# Nanobody substitutions against Haloferax volcanii 6-phosphogluconate dehydrogenase

The target was the NAD(+)-dependent, decarboxylating 6-phosphogluconate dehydrogenase (gndA) of Haloferax volcanii.

Target sequence: MQLGVIGLGRMGRIVVDRVLDAGHEVVAFDLSAEAVAAAADAGAEPADSVADLVDRLGDDKRIWLMVPAGDAVDATLDDLDPHLDGDDVVVDGGNSHFEESVRRAEACSAAYLDCGTSGGPAGAELGFSLMVGGPQWAYDELTPVFDAVATGPDGHGHMGDSGSGHYVKMVHNGVEYALMQAYGEGFELLAEGRYDLDLESVAKTWNNGAVIRSWLLELCEEAFREEGSDLGDVDDHVAGGSTGTWTVQEALEQEVPVPLIYQSLAERFGSRADDRFSRRLANRLRYGFGRHEVARKDD

Starting nanobody, numbered sequentially rather than by an antibody scheme: QVQLVETGGGLVQPGGSLRLSCTASGFTFSYYVMNWVRQAPGKGLEWLSLITWKGGSTHYADSVKGRFTISRDNAKNTLYLQMNSLQPDDTAVYFCARFTMKDNPYTDYRTMTFDVWGQGTQVTVSS

Modelled complex:
């Protein structure tokens, strides 16, 4: 089938390459002319604009978006919409908030599929896990494309109505935060505990038969192999957190308790602070209540 | 030496028009999406408009839509902004900026940023 792809960063190029390798045709556009040329060298048909990309597609257009979340998605849809009708399908493979995906599905002249995409750059070799929301008929129509992009026949699924794809992906990222924090705490205890341990060996042993085995634990093993058990000079500042924040906000709205996800997000926020007002106050209160000595910053 | 130089600013009365130019050198201009951005006194940067590398698409901030027109001449390595129906709140320093995509070290998605800026040209709308 013929697929338009807009957005040719690392993830978008993986989509292009996998779809081409499956014997489909791709028309590619990106705001970087160099990215378009590289996709063309891989076998895609280059386009000079969104309008040019649409003109190169046949009837019943199938278009995959891999652009940054936010205004870029809306700008791309504004360019596309004059050329679309109800027989066309747009897949948003980016990382948008699910409520934005619902709004876009309602406004779009084409059928809109929100596709949560998991696997990162490893998707080039392994394929992605795809969580797709929107009209069932549009999902079914795109199955040959999802088969090409996903890790295997069970690597993609229709989650439900519009927004459900990005919703399920958001919750997946919340769970990921909690798992990363749990592994981090466990390995920190081992690193600072009473034994002198080879943490690469521990991670390897755990990942070969223990109930906590995972791809995340495989990445722990790799990290200790590459950086050493002390993690070398890897910094403790943990950036990001938007999808974890969204997960916690949604859980609060639905009154579903997610204390481990919530606590993992709070640890990320705390990793960014050098000087905690709350701790300074607590320390000062020790003097005010119990007359304990108070450490001062500059004296 | 990658460089952008804006010209065409000045004093204009309310309702008037100006045309800004931005001349590019030191890179292949026709490979890049170009932008106009302004900074009013005491305020932050406001994105105004972009034009794709062959001019196939243009986009505008709501604040200037219908009054401003972005264009480019790739043969002359020049970006333009035609500004009509100028009002006092259009008073600002106007910059042209080269767009680029930057890998985000914390996600698998790129972020948009401006890696080359001109020095800016002052536009003052006053009676």
């Amino acid at each position: 089938m013929q697929l338009g792809v807009i957005g040719l960063g690392r993830m978008g190029r993986i989509v292009v390459d996998r779809v081409l390798d499956a014997g489909h045709e791709v028309v590619a556009f990106d705001l970087s002319a160099e990215a378009v040329a590289a996709a063309a060298d891989a076998g895609a048909e280059p386009a000079d604009s969104v309008a040019d990309l649409v003109d190169r597609l046949g009837d019943d257009k199938r278009i995959w978006l891999m652009v940054p979340a936010g205004d870029a998605v809306d700008a791309t849809l504004d360019d596309l919409d004059p050329h679309l009708d109800g027989d066309d399908v747009v897949v948003d493979g980016g990382n948008s908030h699910f409520e934005e995906s619902v709004r876009r599905a309602e406004a779009c002249s084409a059928a809109y599929l929100d596709c949560g995409t998991s696997g990162g750059p490893a998707g080039a070799e392994l394929g992605f896990s795809l969580m797709v929301g929107g009209p069932q008929w549009a999902y079914d129509e795109l199955t040959p494309v999802f088969d090409a992009v996903a890790t295997g026949p069970d690597g993609h699924g229709h989650m439900g109505d519009s927004g459900s794809g990005h919703y399920v992906k958001m919750v997946h990222n919340g769970v990921e935060y909690a798992l990363m924090q749990a592994y981090g705490e466990g390995f920190e205890l081992l690193a600072e505990g009473r034994y002198d341990l080879d943490l690469e060996s521990v991670a390897k042993t755990w990942n070969n038969g223990a109930v906590i085995r995972s791809w995340l634990l495989e990445l722990c093993e790799e990290a200790f192999r590459e950086e050493g058990s002390d993690l070398g000079d890897v910094d403790d500042h943990v950036a990001g957190g938007s999808t974890g924040t969204w997960t916690v906000q949604e859980a609060l709205e639905q009154e579903v308790p997610v204390p481990l996800i919530y606590q993992s997000l709070a640890e990320r926020f705390g990793s960014r602070a050098d000087d905690r007002f709350s701790r300074r106050l607590a320390n000062r209160l020790r003097y005010g209540f119990g007359r304990h000595e108070v450490a001062r910053k500059d004296d | 030496q990658v460089q952008l130089v804006e010209t065409g600013g000045g004093l204009v009365q309310p309702g008037g028009s100006l045309r800004l130019s931005c001349t590019a050198s030191g890179f292949t201009f026709s490979y890049y999406v170009m932008n106009w951005v302004r900074q009013a006194p005491g305020k932050g940067l406001e994105w105004l408009s972009l034009i794709t590398w062959k001019g196939g698409s243009t986009h505008y901030a709501d604040s200037v839509k219908g009054r401003f027109t972005i264009s480019r001449d790739n043969a002359k390595n020049t970006l333009y902004l035609q500004m009509n129906s100028l009002q006092p709140d259009d008073t600002a320093v106007y910059f042209c900026a080269r767009f680029t995509m930057k890998d985000n070290p914390y996600t698998d998605y790129r972020t948009m940023t401006f890696d080359v800026w001109g020095q800016g040209t002052q536009v003052t709308v006053s009676s």

Nothing here was measured experimentally; the structures and binding effects are all computational predictions.

## Trial 1: V33M

Binder Val33 in CDR1 rested against target Leu31. Replacing it with methionine was predicted to be harmful. The new side chain could not be placed reliably, so its contacts offered no explanation, though it may have been too long for the space.

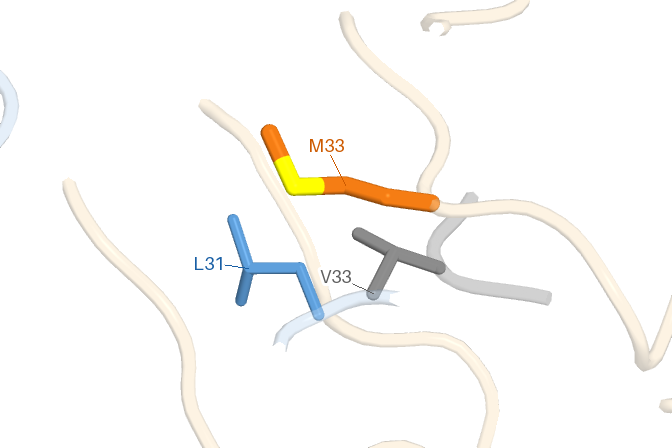
V33M beside target Leu31, with the old side chain in gray, the new one in orange and the target in blue. These views use one predicted model apiece and draw its polar contacts as dashes; the text counts only contacts that most of the models share.

## Trial 2: H59R

In CDR2, binder His59 touched target Ala75 and hydrogen-bonded to Asp79. Arginine was predicted to be harmless but no improvement, and the starting design remained the baseline.

Arg59 kept the packing, hydrogen-bonded to the target's Ala75 backbone and formed a salt bridge with Asp79. Elsewhere, binder Asp103 reached target Gly9, while binder Trp53 left target Phe29. The gains may have been offset by that loss or by the cost of immobilizing arginine.

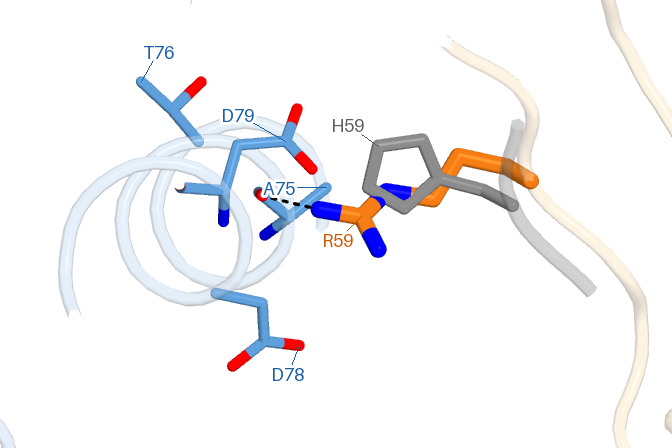
H59R with target Ala75, Thr76, Asp78 and Asp79.

## Trial 3: M101F

Binder Met101 in CDR3 had no consistent contact with the target. With phenylalanine there, computed binding went up sharply, and M101F entered the baseline.

The ring settled against target Leu31 and Ser32. A rigid, broad hydrophobic side chain probably covered this loop better than flexible methionine, putting an idle position to use.

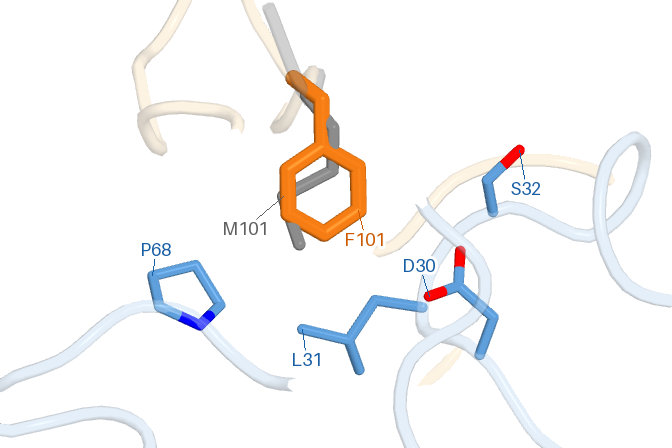
M101F with target Asp30, Leu31, Ser32 and Pro68.

## Trial 4: Y109I

Binder Tyr109 in CDR3 lay against target Gly94 and Asn95. Computed binding went down with isoleucine, so tyrosine stayed.

Ile109 only grazed Asn95. The backbone of binder Asn104 gained a hydrogen bond to target Arg10, but binder Tyr31 and Met112 lost their packing against target Ala33 and Pro68, respectively. Isoleucine, which branches close to the backbone, may have sat awkwardly in this loop.

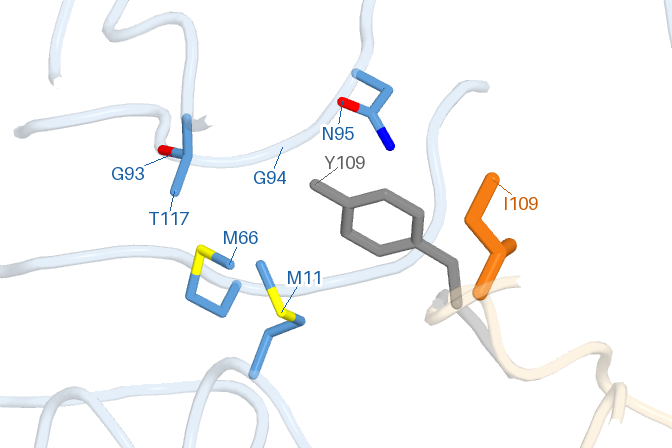
Y109I with target residues including Met11, Gly94 and Asn95.

## Trial 5: Y109L

The same Tyr109, next to target Gly94 and Asn95, was changed to leucine. This substitution was predicted to be harmless, and the baseline did not change.

Leu109 made contact with target Met11 and Asn95. Binder His59 gained a hydrogen bond to the target's Ala75 backbone, and binder Tyr31 again came off target Ala33. Since leucine and isoleucine are the same size, their different outcomes suggest that shape mattered.

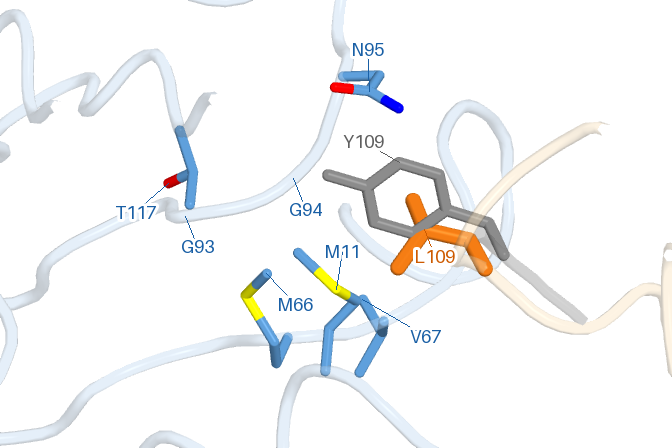
Y109L with target residues including Met11, Met66 and Asn95.

## Trial 6: V33S

Serine replaced binder Val33, the neighbor of target Leu31. Computed binding stayed about level, and the substitution was not kept.

Ser33 traded packing for a hydrogen bond to the Leu31 backbone. Binder Tyr31, Leu50 and Thr52 picked up contacts along target residues 29 to 33, while binder Ser57, His59 and Met112 lost contacts with target Asp79, Ala75 and Pro68. Gains on one patch apparently balanced losses on the other.

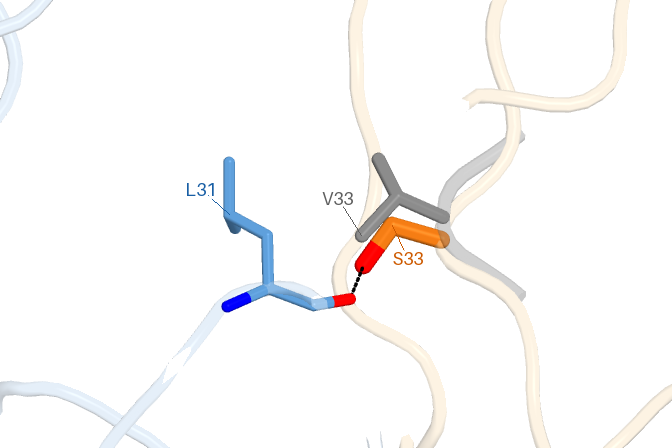
V33S beside target Leu31.

## Trial 7: V33A

Binder Val33, still against target Leu31, was trimmed to alanine. This was predicted to be slightly helpful and was carried forward.

Ala33 made only light contact with Leu31, so extra packing did not explain the gain. Taken with methionine and serine, the result suggests that this position had little room to spare.

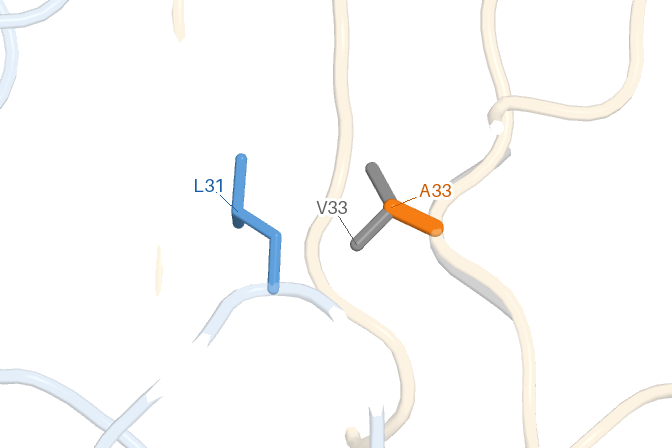
V33A beside target Leu31.

## Trial 8: D103V and D108Y

Two CDR3 aspartates changed together. Binder Asp103 had no stable partner, whereas Asp108 touched target Met11, Gly120 and Pro121. The pair was predicted to be harmful and was dropped.

Val103 also found no partner, and Tyr108 touched the same three residues. Binder Tyr109 gained a hydrogen bond to target Asn95, while binder Tyr31 lost its packing with target Ala33. Extra bulk at 108 or lost negative charge near target Arg10 could have been responsible, but neither substitution was tested alone.

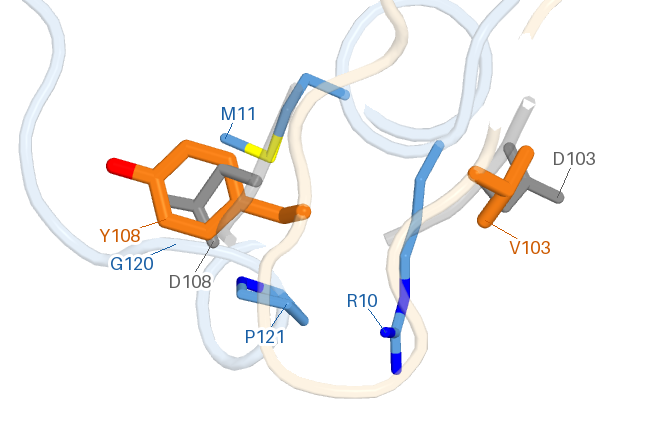
D103V and D108Y with target Arg10, Met11, Gly120 and Pro121.

## Trial 9: F99M and Y109N

In the baseline's CDR3, Phe99 leaned on target Leu31 and Tyr109 on target Asn95. With methionine and asparagine in their places, computed binding went down steeply, and neither was kept.

Met99 scarcely reached Leu31, and Asn109 moved against target Pro68, which binder Met112 no longer touched. Binder Asp108 also lost target Gly120, although binder Asp103 gained a salt bridge to target Arg10. Poorer hydrophobic coverage of Leu31 and Pro68 is a plausible cause, with each substitution's share unknown.

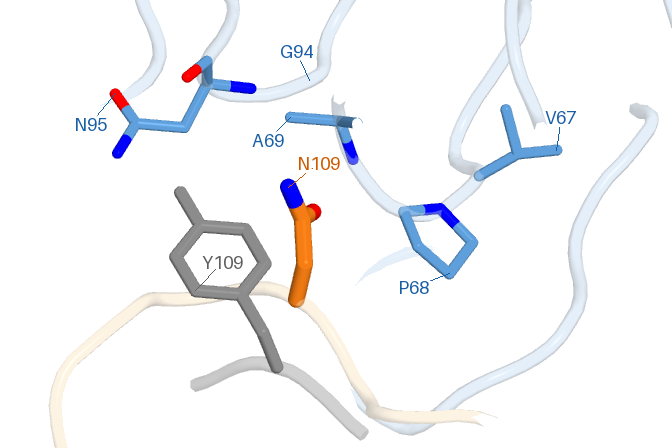
Y109N with target residues including Pro68, Gly94 and Asn95.

## Trial 10: F99L and D103E

Binder Phe99, on target Leu31, became leucine, and the unpartnered Asp103 became glutamate. Computed binding went up, and both joined the baseline.

Leu99 preserved the packing against Leu31, while Glu103 brushed target Gly9 and Arg10. Leucine may have fitted more comfortably, or the longer acid may have brought its charge closer to the arginine. The trial could not separate these effects.

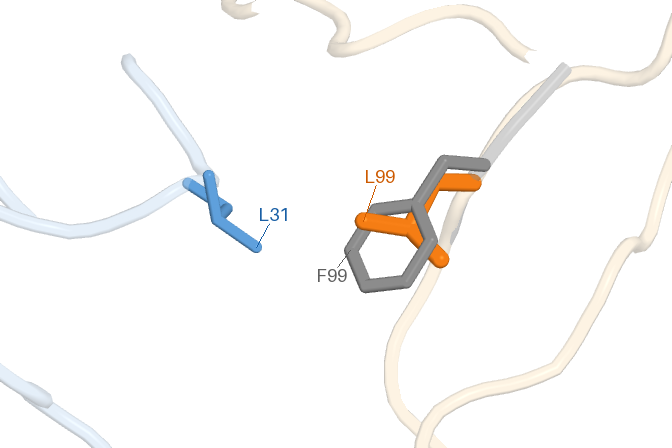
F99L beside target Leu31.

## Trial 11: D108G and M112I

In CDR3, binder Asp108 now touched target Met11 and Gly120, while Met112 only skimmed target Leu31, Pro68 and Ala72. Changing them to glycine and isoleucine was predicted to be very helpful, and both were carried forward.

Gly108 made only faint contact with target Arg10, Met11 and Pro121, but Ile112 sat against Pro68. Binder Phe101 also reached Pro68, binder Ala33 closed onto target Leu31, and binder Trp53 added target Ser32. Removing a charged group from a largely nonpolar patch, fitting Pro68 better, or both may have let the nanobody sit closer.

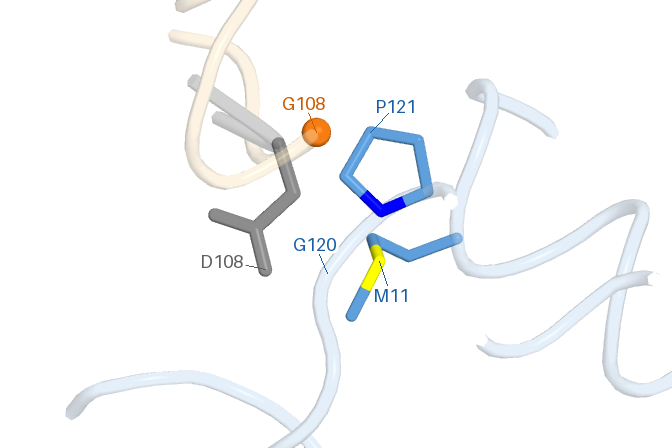
D108G with target Met11, Gly120 and Pro121.

## Trial 12: G56T

Binder Gly56 in CDR2 had marginal contact with target Ser49. Threonine left computed binding essentially unchanged, so glycine stayed.

Thr56 hydrogen-bonded to the backbone of target Asp48. Such a bond may be worth little when it merely replaces bonds to water.

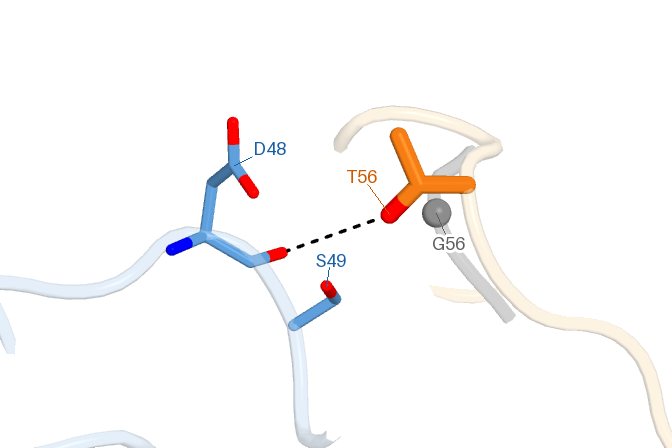
G56T with target Asp48 and Ser49.

## Trial 13: Y109S

By now, binder Tyr109 contacted target Met11, Met66, Gly94 and Asn95 and hydrogen-bonded to the Gly93 backbone. Serine was predicted to be harmless, though it did not displace the baseline.

Ser109 retained only glancing contact with Met11 and Asn95. The contacts did not explain why so large a loss cost so little, a reminder that a well-connected residue can still be replaceable.

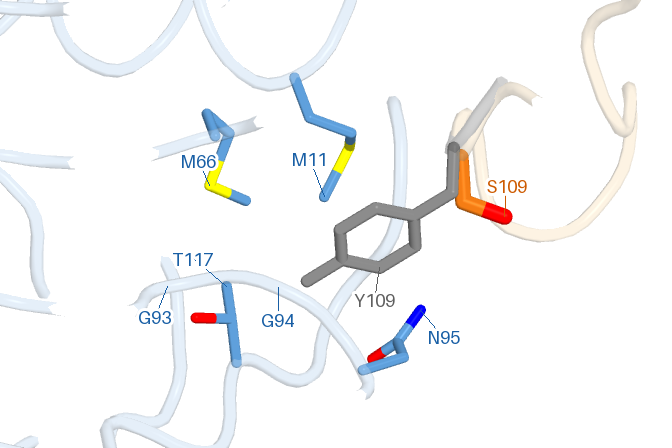
Y109S with target residues including Met11, Met66, Gly93 and Asn95.

## Trial 14: W53D

Binder Trp53 in CDR2 spanned target Phe29, Leu31, Ser32, Ala33, Val36 and Asp48 and hydrogen-bonded to the Asp30 backbone. Aspartate was predicted to be very harmful and was rejected.

Asp53 hardly reached even target Ala33. Binder Tyr31 lost its packing and backbone hydrogen bond with that residue, and binder Ala33 came away from target Leu31. The substitution probably removed a hydrophobic anchor while placing a negative charge near two target aspartates.

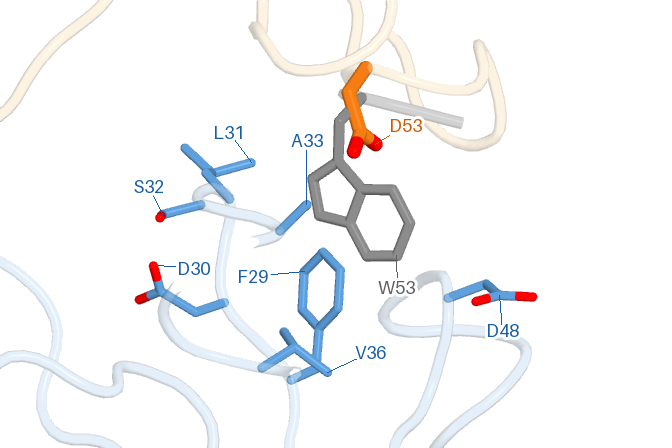
W53D with target residues including Phe29, Leu31, Val36 and Asp48.

## The final design and what the predictions favor

The best design combined V33A, F99L, M101F, D103E, D108G and M112I. Its computed binding was far above that of the start, and its interface was predicted with confidence.

Final sequence: QVQLVETGGGLVQPGGSLRLSCTASGFTFSYYAMNWVRQAPGKGLEWLSLITWKGGSTHYADSVKGRFTISRDNAKNTLYLQMNSLQPDDTAVYFCARLTFKENPYTGYRTITFDVWGQGTQVTVSS

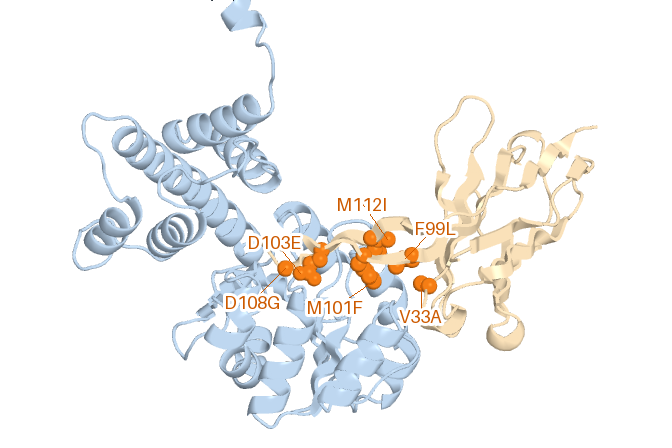
The final complex, with the target in pale blue, the binder in pale orange and side chains that differ from the start as orange spheres.

The predictions favor hydrophobic coverage of the target's Leu31 region and Pro68. On the binder, that means tryptophan at 53, phenylalanine at 101 and a small residue such as alanine at 33. Leucine at 99 with glutamate at 103, and glycine at 108 with isoleucine at 112, are favored as pairs.

Around that core, the modelled interface matches binder Glu103 with target Arg10, binder Arg110 with target Asp30, and binder Lys54 with target Asp48, although positions 54 and 110 were never varied. Binder Ser57 and His59 supply hydrogen bonds to target Asp79, but extra polar bonds from 56 or 59 brought no predicted gain. Position 109 accepts tyrosine, leucine or serine.

The predictions argue against aspartate at 53, methionine at 33 and isoleucine at 109, and against the combinations D103V with D108Y and F99M with Y109N.